# Reading a nanobody interface on ribosomal protein L7/L12

The target is ribosomal protein L7/L12 from Allokutzneria, possibly a single domain of it: MKIVPEGCDEFDVILLDAPGPRTPTLRIIREVTGWSIAEAREKIDNTPVLLLEATRKWRADQLKRRLADVGAKAEVRASE

The starting nanobody: QVQLQESGGGLVQAGGSLKLSCTASGLNFIILAMGWFRQIARKKREFVASIRVHRNIINYLDSVKGRFIISRDDAKNTLYLQMNSLKPEDTAVYYCAALVYQLSGGELSKTEYWGQGTQVTVSS

Computed backbone of the complex, before any changes:
Amino acid sequence: MKIVPEGCDEFDVILLDAPGPRTPTLRIIREVTGWSIAEAREKIDNTPVLLLEATRKWRADQLKRRLADVGAKAEVRASE
Amino acid sequence: QVQLQESGGGLVQAGGSLKLSCTASGLNFIILAMGWFRQIARKKREFVASIRVHRNIINYLDSVKGRFIISRDDAKNTLYLQMNSLKPEDTAVYYCAALVYQLSGGELSKTEYWGQGTQVTVSS
């Protein structure tokens, strides 16, 4: 059974863990999601978190790289 | 692991209404989509309605359009199905299903979960 129809070449970015410094991680996450500081803080403490849905591969890879640079672990997965 | 618990089924006269609920509980998951399916006696389980949670895309089985309304309370991880103008042919066991990203042991997977079902009986 398939609940969701197949998508195009689109990608999700999922935050898996954020053990590094909180401030730089929160800044990156708020920039891409638009969340408040309180909302972003709650999300970081309750991984996994969907940061982007159905975005281009280059954008997803860039976000994953930016998060890795500050010690956060994220994964890029095809939306479909 | 994720568990889905349906409620709200029962016996109702034709033309009546019922509201089904389905609550998702568990740890370390992200709900991508939820939906309702039904099992009419002696028939295959059929799709009724679905919602893609983050894109807010809703689909309905043609025969329930205009009568059934799917909705969701994101804060409670609860899916609803408002069933109006019910007909005897709507009699079935209604199942909730969810597609999730599940993180377990550092590994992310995309998994489907199903509830145990709730009976809806529409008398003429």

The site lies on the target's strands, where hydrophobic Ile14, Leu16, Val49, Leu50 and Leu52 sit among charged Asp12, Glu53, Glu75 and Arg77. Target Pro48 and the tail ending in Ser79 and Glu80 border it.

All structures here are computed, and every verdict on binding derives from them, not from measurement. Numbering is sequential along each chain, with no antibody scheme. Each design makes swaps in the current lead, initially the starting nanobody, and is compared with it.

## The strand face and its borders

Design 1. How does Ile30Phe + Ser50Arg + Tyr101Trp + Leu103Ile change affinity for the target?

Result: It probably lowers it greatly, and no reliable pose emerges. In the current lead, CDR1's Ile30 rests on target Pro48, Val49 and Leu50, while CDR3's Tyr101 hydrogen-bonds to target Asp12 and lies against Ile14 and Arg77. Larger rings may crowd both spots, and tryptophan lacks tyrosine's hydroxyl, but none of the four swaps is isolated.

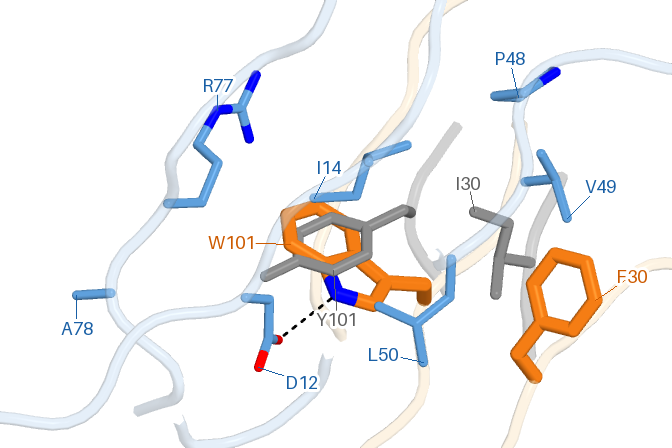
Tyr101Trp and Ile30Phe near target Asp12, Ile14, Pro48 and Leu50, with old side chains gray, new ones orange and target residues blue. These views use one predicted model apiece and draw its polar contacts as dashes; some don't hold up in repeat predictions, and the text doesn't count them.

Design 2. Is Leu103Val + Leu108Phe a gain or a loss for binding?

Result: Seemingly a large loss, with no dependable model of the complex. In CDR3, Leu103 touches target Pro48, and Leu108 covers target Ile14 and Leu16 while bonding to Arg77 through backbone. Both replacements are hydrophobic, so shape is the likelier problem.

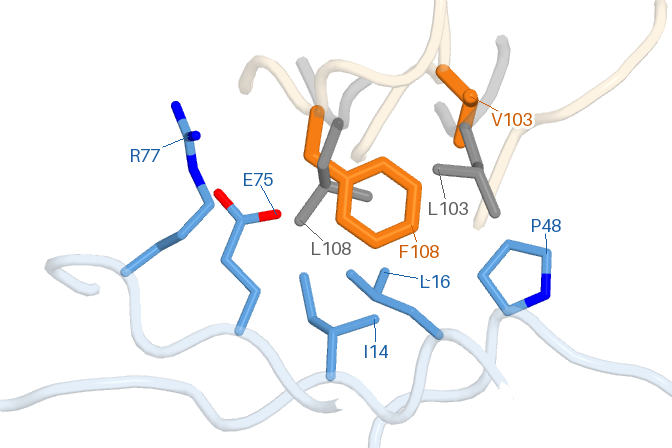
Leu108Phe and Leu103Val beside target Ile14, Leu16 and Pro48.

Design 3. Should Asn28Asp + Leu108Met be avoided?

Result: Yes, predicted binding drops steeply and the pose becomes uncertain. CDR1's Asn28 only grazes target Thr47 and Pro48. Either a new charge there or the loss of leucine's branched shape over target Ile14 and Leu16 could be responsible.

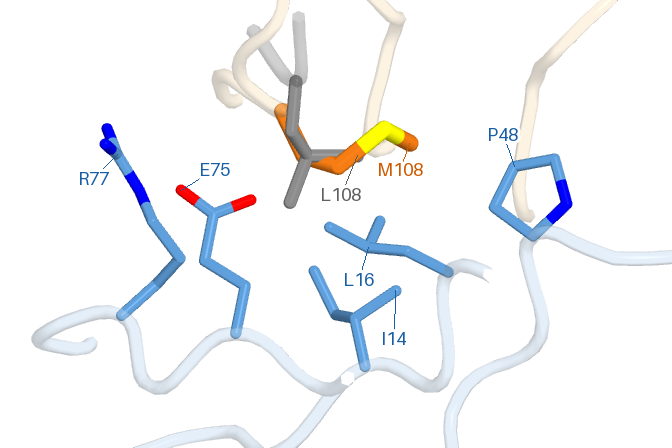
Leu108Met near target Ile14, Leu16 and Arg77.

Design 4. After Arg55Asn + Lys110Tyr, does the binder attach better than before?

Result: No, it is predicted to attach less well. CDR2's Arg55 lies against target Glu53, whereas asparagine makes no lasting contact. CDR3's Lys110 hydrogen-bonds to the backbone of target Ser79 and Glu80, while tyrosine bonds to that of Ala78 instead. Shedding two positive charges near acidic residues may also cost something.

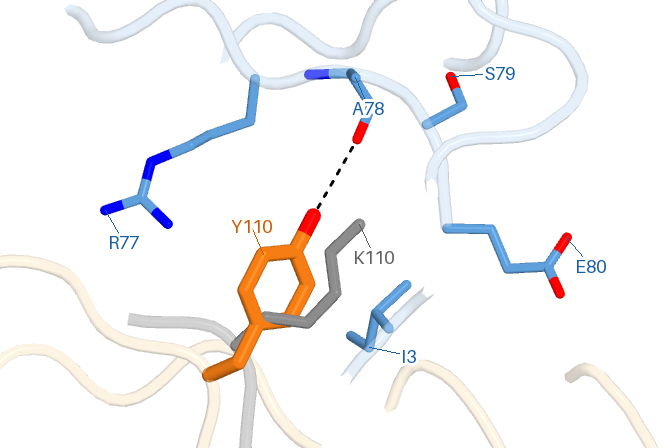
Lys110Tyr beside target Ala78, Ser79 and Glu80.

Design 5. Does Phe29Ile + His54Arg + Arg55Phe + Leu103Phe give better affinity than the current lead has?

Result: No, predicted affinity is far poorer, and the binder cannot be placed with confidence. CDR2's His54 sits on target Leu50, an unpromising neighbor for charged arginine. The other swaps alter contacts with target Pro48 and Glu53, so blame stays shared.

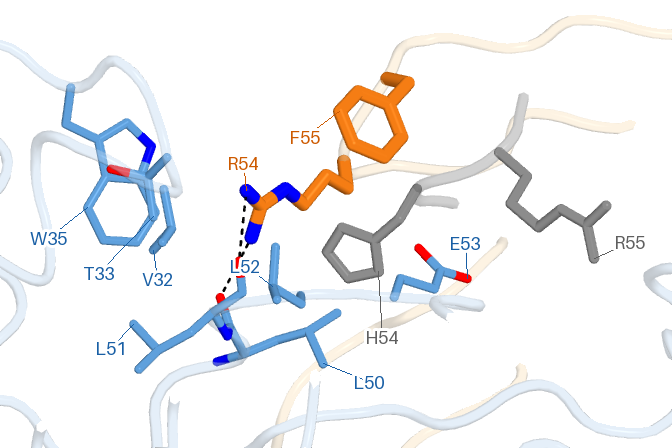
His54Arg and Arg55Phe near target Leu50, Leu52 and Glu53.

## CDR1 and CDR3 around Pro48 and Ile14

Design 6. How does Asn28Gly + Ile30Val change affinity?

Result: It probably raises it, and this design becomes the current lead. Gly28 skims target Thr47 and Pro48 as asparagine did. Val30 keeps target Pro48 but gives up Val49 and Leu50. Meanwhile binder Leu32 reaches target Leu50, and binder Leu103 reaches target Leu16. A trimmer CDR1 may let neighboring side chains settle closer.

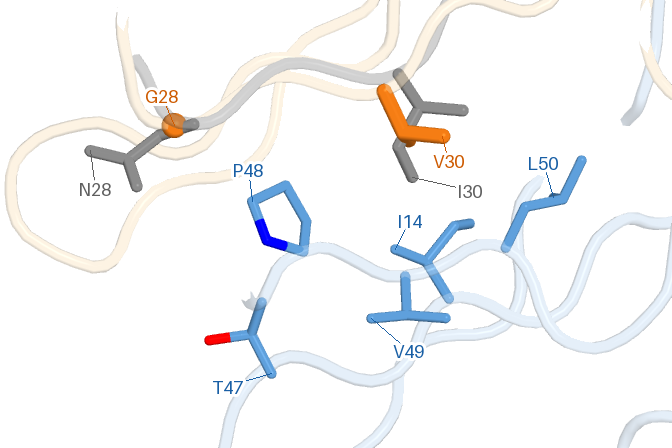
Ile30Val and Asn28Gly beside target Thr47, Pro48, Val49 and Leu50.

Design 7. Is Val30Arg + Leu103Lys a gain or a loss?

Result: Seemingly a heavy loss, with no trustworthy pose. Val30 and Leu103 both touch target Pro48, and Leu103 also meets target Leu16. Burying long, charged side chains against these nonpolar residues would plausibly cost hydration with little in return.

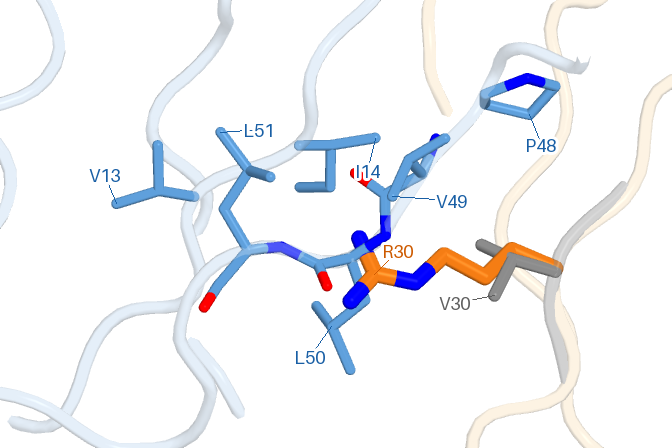
Val30Arg, laid onto the earlier design's pose, near target Pro48, Val49 and Leu50.

Design 8. Should Tyr101Gly + Leu108Phe be avoided?

Result: Yes, expected binding falls sharply and no clear pose remains. Glycine removes the ring and hydroxyl that engage target Asp12, Ile14 and Arg77. Leu108, now spanning target Ile14, Leu16, Glu75 and Arg77, again becomes phenylalanine, so either swap could matter.

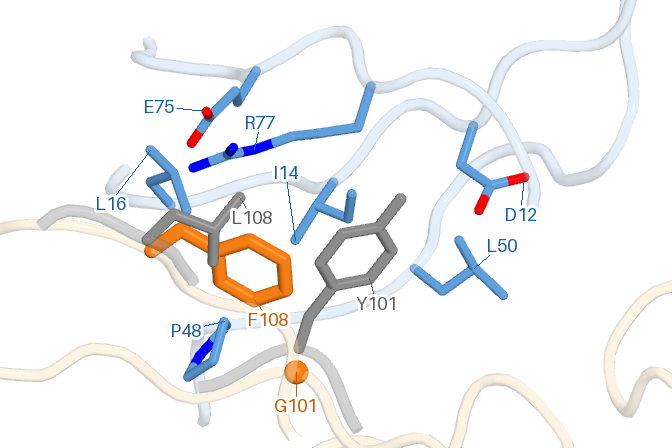
Leu108Phe and Tyr101Gly over target Asp12, Ile14, Leu16 and Arg77.

Design 9. After Arg55Asn + Asn59Arg + Tyr101Pro + Leu108Thr, does the binder attach better?

Result: No, it is predicted to attach far less well, without a credible pose. Asn59 has no regular target contact to lose, but Arg55 meets target Glu53, and Tyr101 and Leu108 share target Ile14 and Arg77. Proline constrains the loop and threonine is small and polar, so both may leave that surface poorly covered.

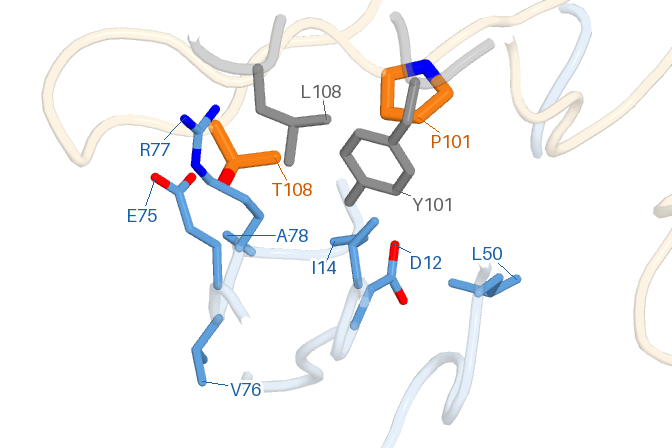
Leu108Thr and Tyr101Pro, laid onto the earlier design's pose, near target Asp12, Ile14 and Arg77.

## The loops around Leu50

Design 10. Does Val30Ile + His54Gly give better affinity than the current lead has?

Result: No, computed affinity is much poorer. Ile30 regains target Val49 and Leu50, but Gly54 leaves Leu50 and merely brushes target Glu53. Binder Leu32 and Leu103 also lose their holds on target Leu50 and Leu16, respectively. The missing side chain at 54 is a reasonable suspect, though the return to isoleucine may contribute.

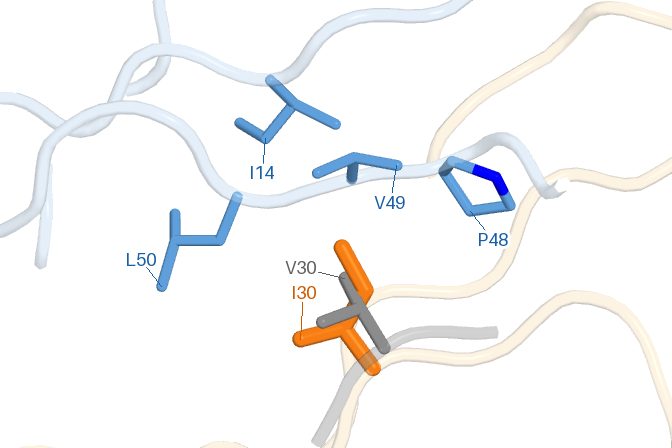
Val30Ile against target Pro48, Val49 and Leu50.

Design 11. How does His54Leu + Thr111Glu change affinity?

Result: It probably raises it, making this the current lead. Leu54 adds target Leu52 to histidine's contact with Leu50, a natural match of hydrophobic side chains. Binder Val30 extends to target Val49 and Leu50, and binder Asp74 forms a salt bridge with target Lys43, although Leu108 loses its backbone bond to target Arg77. Neither residue at CDR3 position 111 holds the target, so Leu54 is the likelier contributor, though it is not tested alone.

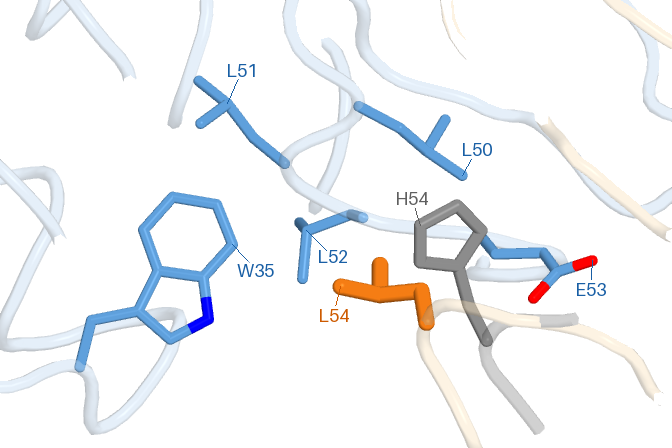
His54Leu beside target Leu50 and Leu52.

Design 12. Is Leu54Phe + Lys110Arg a gain or a loss?

Result: Seemingly a loss, despite new contacts. Phe54 spreads from target Leu50 through Glu53. Arg110 keeps lysine's bond to the target Ser79 backbone and adds one to Ala78, plus a salt bridge with Glu80. Leu108 regains its backbone bond. However, binder Val30 leaves target Val49 and Leu50, and the bridge to target Lys43 breaks, perhaps because the ring shifts the binder.

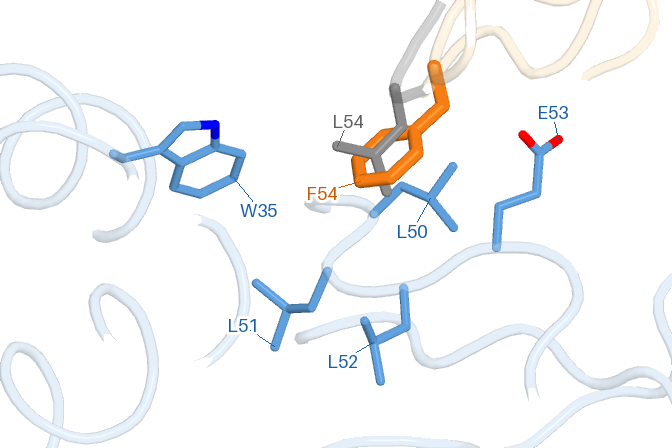
Leu54Phe along target Leu50, Leu51, Leu52 and Glu53.

Design 13. Should Phe29His + Tyr101Gln be avoided?

Result: Yes, modelled binding falls a long way, leaving no convincing pose. Phe29 hardly meets target Pro48, though it may support CDR1's shape. Glutamine could still hydrogen-bond to target Asp12, but it lacks Tyr101's broad ring for target Ile14 and Arg77.

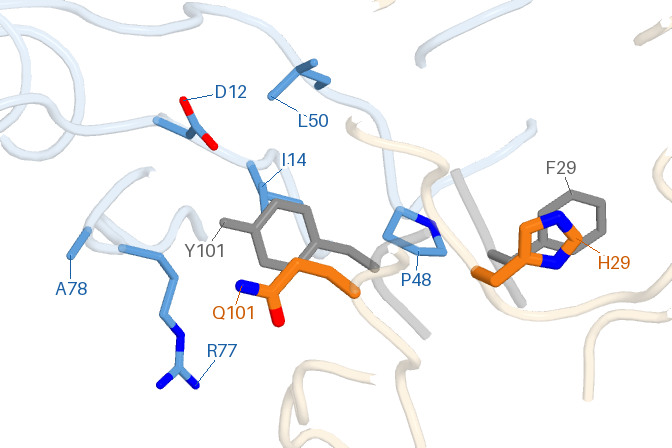
Tyr101Gln and Phe29His near target Asp12, Ile14, Pro48 and Arg77.

## The target's tail and the edges of the site

Design 14. After Ala33Thr + Arg55Leu + Glu107Ile + Lys110Arg, does the binder attach better?

Result: Yes, it is predicted to attach better, and it becomes the current lead. Where lysine bonded only to the target Ser79 backbone, Arg110 bonds to those of Ala78 and Ser79 and forms a salt bridge with target Asp12. Its broad, charged tip suits several partners at once. Leu55 still lies against target Glu53, so that contact needs no positive charge. Leu108 recovers target Glu75 and its backbone bond to Arg77, while the bridge to target Lys43 disappears. Positions 33 and 107 make no persistent contact. Arg110 is an appealing explanation, but it also appears in design 12 and is never isolated.

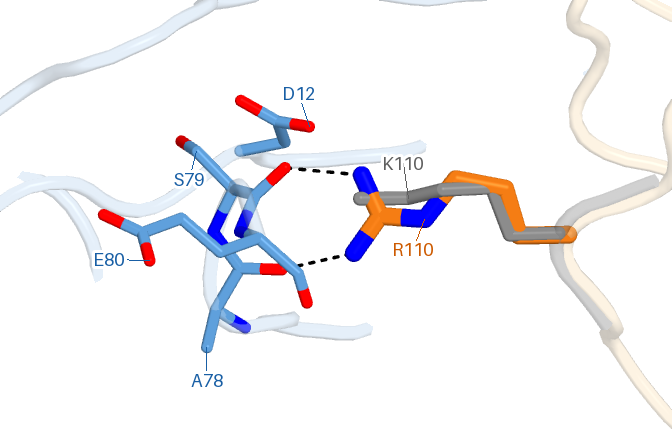
Lys110Arg among target Asp12, Ala78, Ser79 and Glu80.

Design 15. Does Ser109Ala + Arg110Tyr give better affinity than the current lead has?

Result: No, expected affinity is far poorer. CDR3 position 109 grazes target Arg77 either way. Tyr110 simply leans on target Glu80, giving up arginine's salt bridge and backbone bonds, which likely explains much of the decline. Binder Leu32 also replaces Tyr101 against target Leu50.

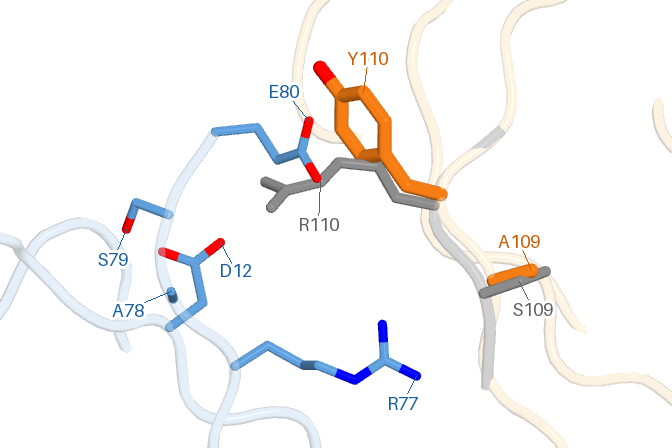
Arg110Tyr and Ser109Ala near target Asp12, Arg77, Ser79 and Glu80.

Design 16. How does Gly28Asn + Ser109Asn change affinity?

Result: It probably lowers it. Position 28 still skims target Thr47 and Pro48, while Asn109 loses serine's faint touch on target Arg77. Binder Tyr101 slips off target Leu50, and binder Leu103 off target Leu16. Small residues at these margins may help the loops seat.

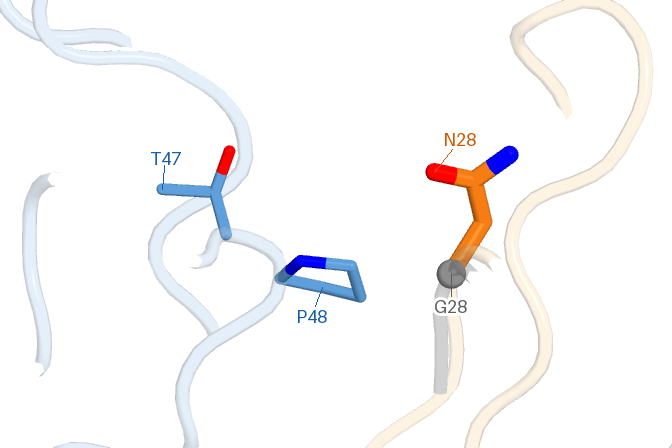
Gly28Asn beside target Thr47 and Pro48.

Design 17. Is Leu54Phe + Asn56Gly + Leu99Arg + Ser104Arg a gain or a loss?

Result: Seemingly neither; it is a wash, and the current lead stays. Phe54 again adds target Leu51 and Glu53, and binder Val30 again leaves target Val49 and Leu50. Binder Leu32 takes over from Tyr101 on target Leu50. The other swapped positions have no lasting contacts, and the contacts do not explain why this design holds level when design 12 does not.

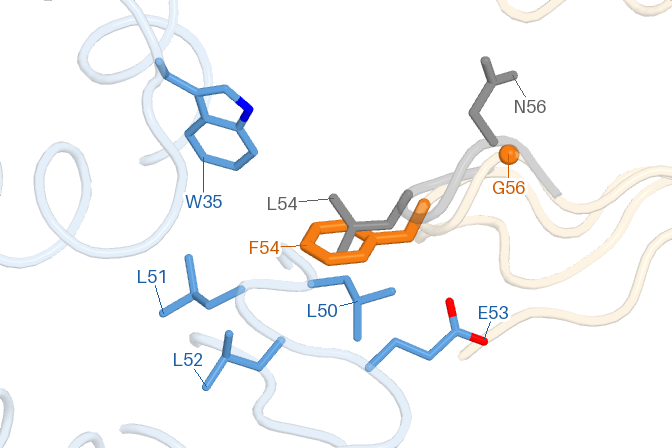
Leu54Phe and Asn56Gly near target Leu50, Leu52 and Glu53.

Design 18. Should Val30Asp + Leu32Ala + Arg52Met + Leu55Phe be avoided?

Result: Yes, predicted binding drops greatly, with no secure pose. Aspartate brings charge to Val30's nonpolar seat on target Pro48, Val49 and Leu50. Methionine cannot keep the salt bridge between CDR2's Arg52 and target Glu53. Either could suffice, and the swaps at 32 and 55 may add to the damage.

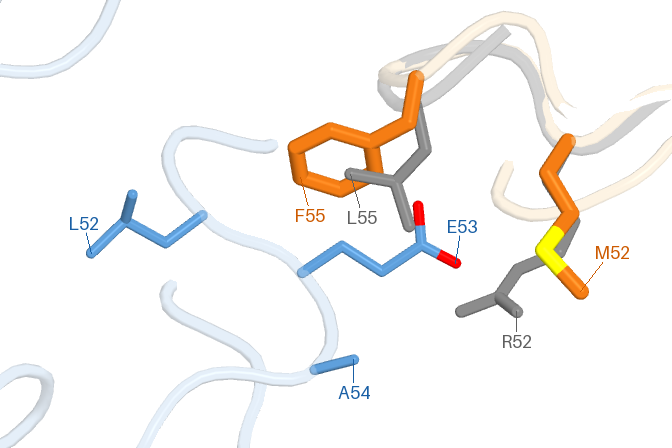
Arg52Met and Leu55Phe, laid onto the earlier design's pose, near target Leu52, Glu53 and Ala54.

## What this target wants

Design 14 is the best overall, with a confidently modelled interface and predicted binding far better than the start's. It carries Asn28Gly + Ile30Val + Ala33Thr + His54Leu + Arg55Leu + Glu107Ile + Lys110Arg + Thr111Glu.

Its sequence: QVQLQESGGGLVQAGGSLKLSCTASGLGFVILTMGWFRQIARKKREFVASIRVLLNIINYLDSVKGRFIISRDDAKNTLYLQMNSLKPEDTAVYYCAALVYQLSGGILSREEYWGQGTQVTVSS

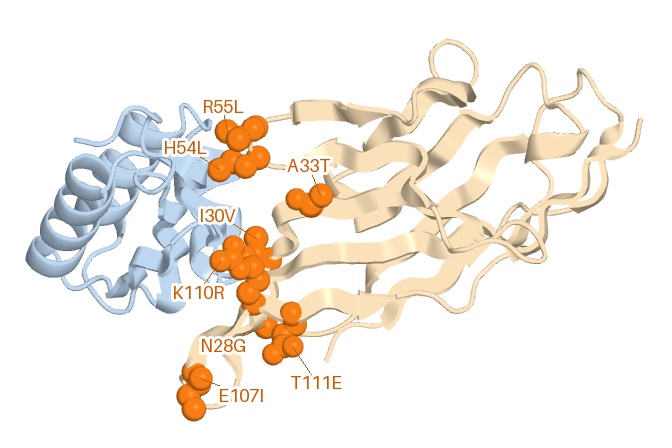
The whole final complex, with the target pale blue, the binder pale orange and side chains that differ from the start as orange spheres.

The predictions favor moderately sized aliphatic side chains on the hydrophobic face: binder Val30 on target Pro48 to Leu50, Leu54 on target Leu50 and Leu52, Leu103 on target Leu16 and Pro48, and Leu108 on target Ile14 and Leu16. Binder Tyr101 supplies both a ring for target Ile14, Leu50 and Arg77 and a hydrogen bond to Asp12.

At the acidic edges, they favor binder Arg52 paired with target Glu53, with Leu55 alongside, and binder Arg110 joining target Asp12 to the tail's backbone. Small residues appear to suit binder positions 28 and 109.

Because the swaps come in groups, the warnings are inferences. The predictions argue against charge at binder positions 30 and 103, glycine or arginine at 54, tyrosine at 110, and every replacement tried for Tyr101, Leu103 or Leu108. Extra bulk, as with Phe54, brings no predicted gain when its new contacts come at the expense of those nearby.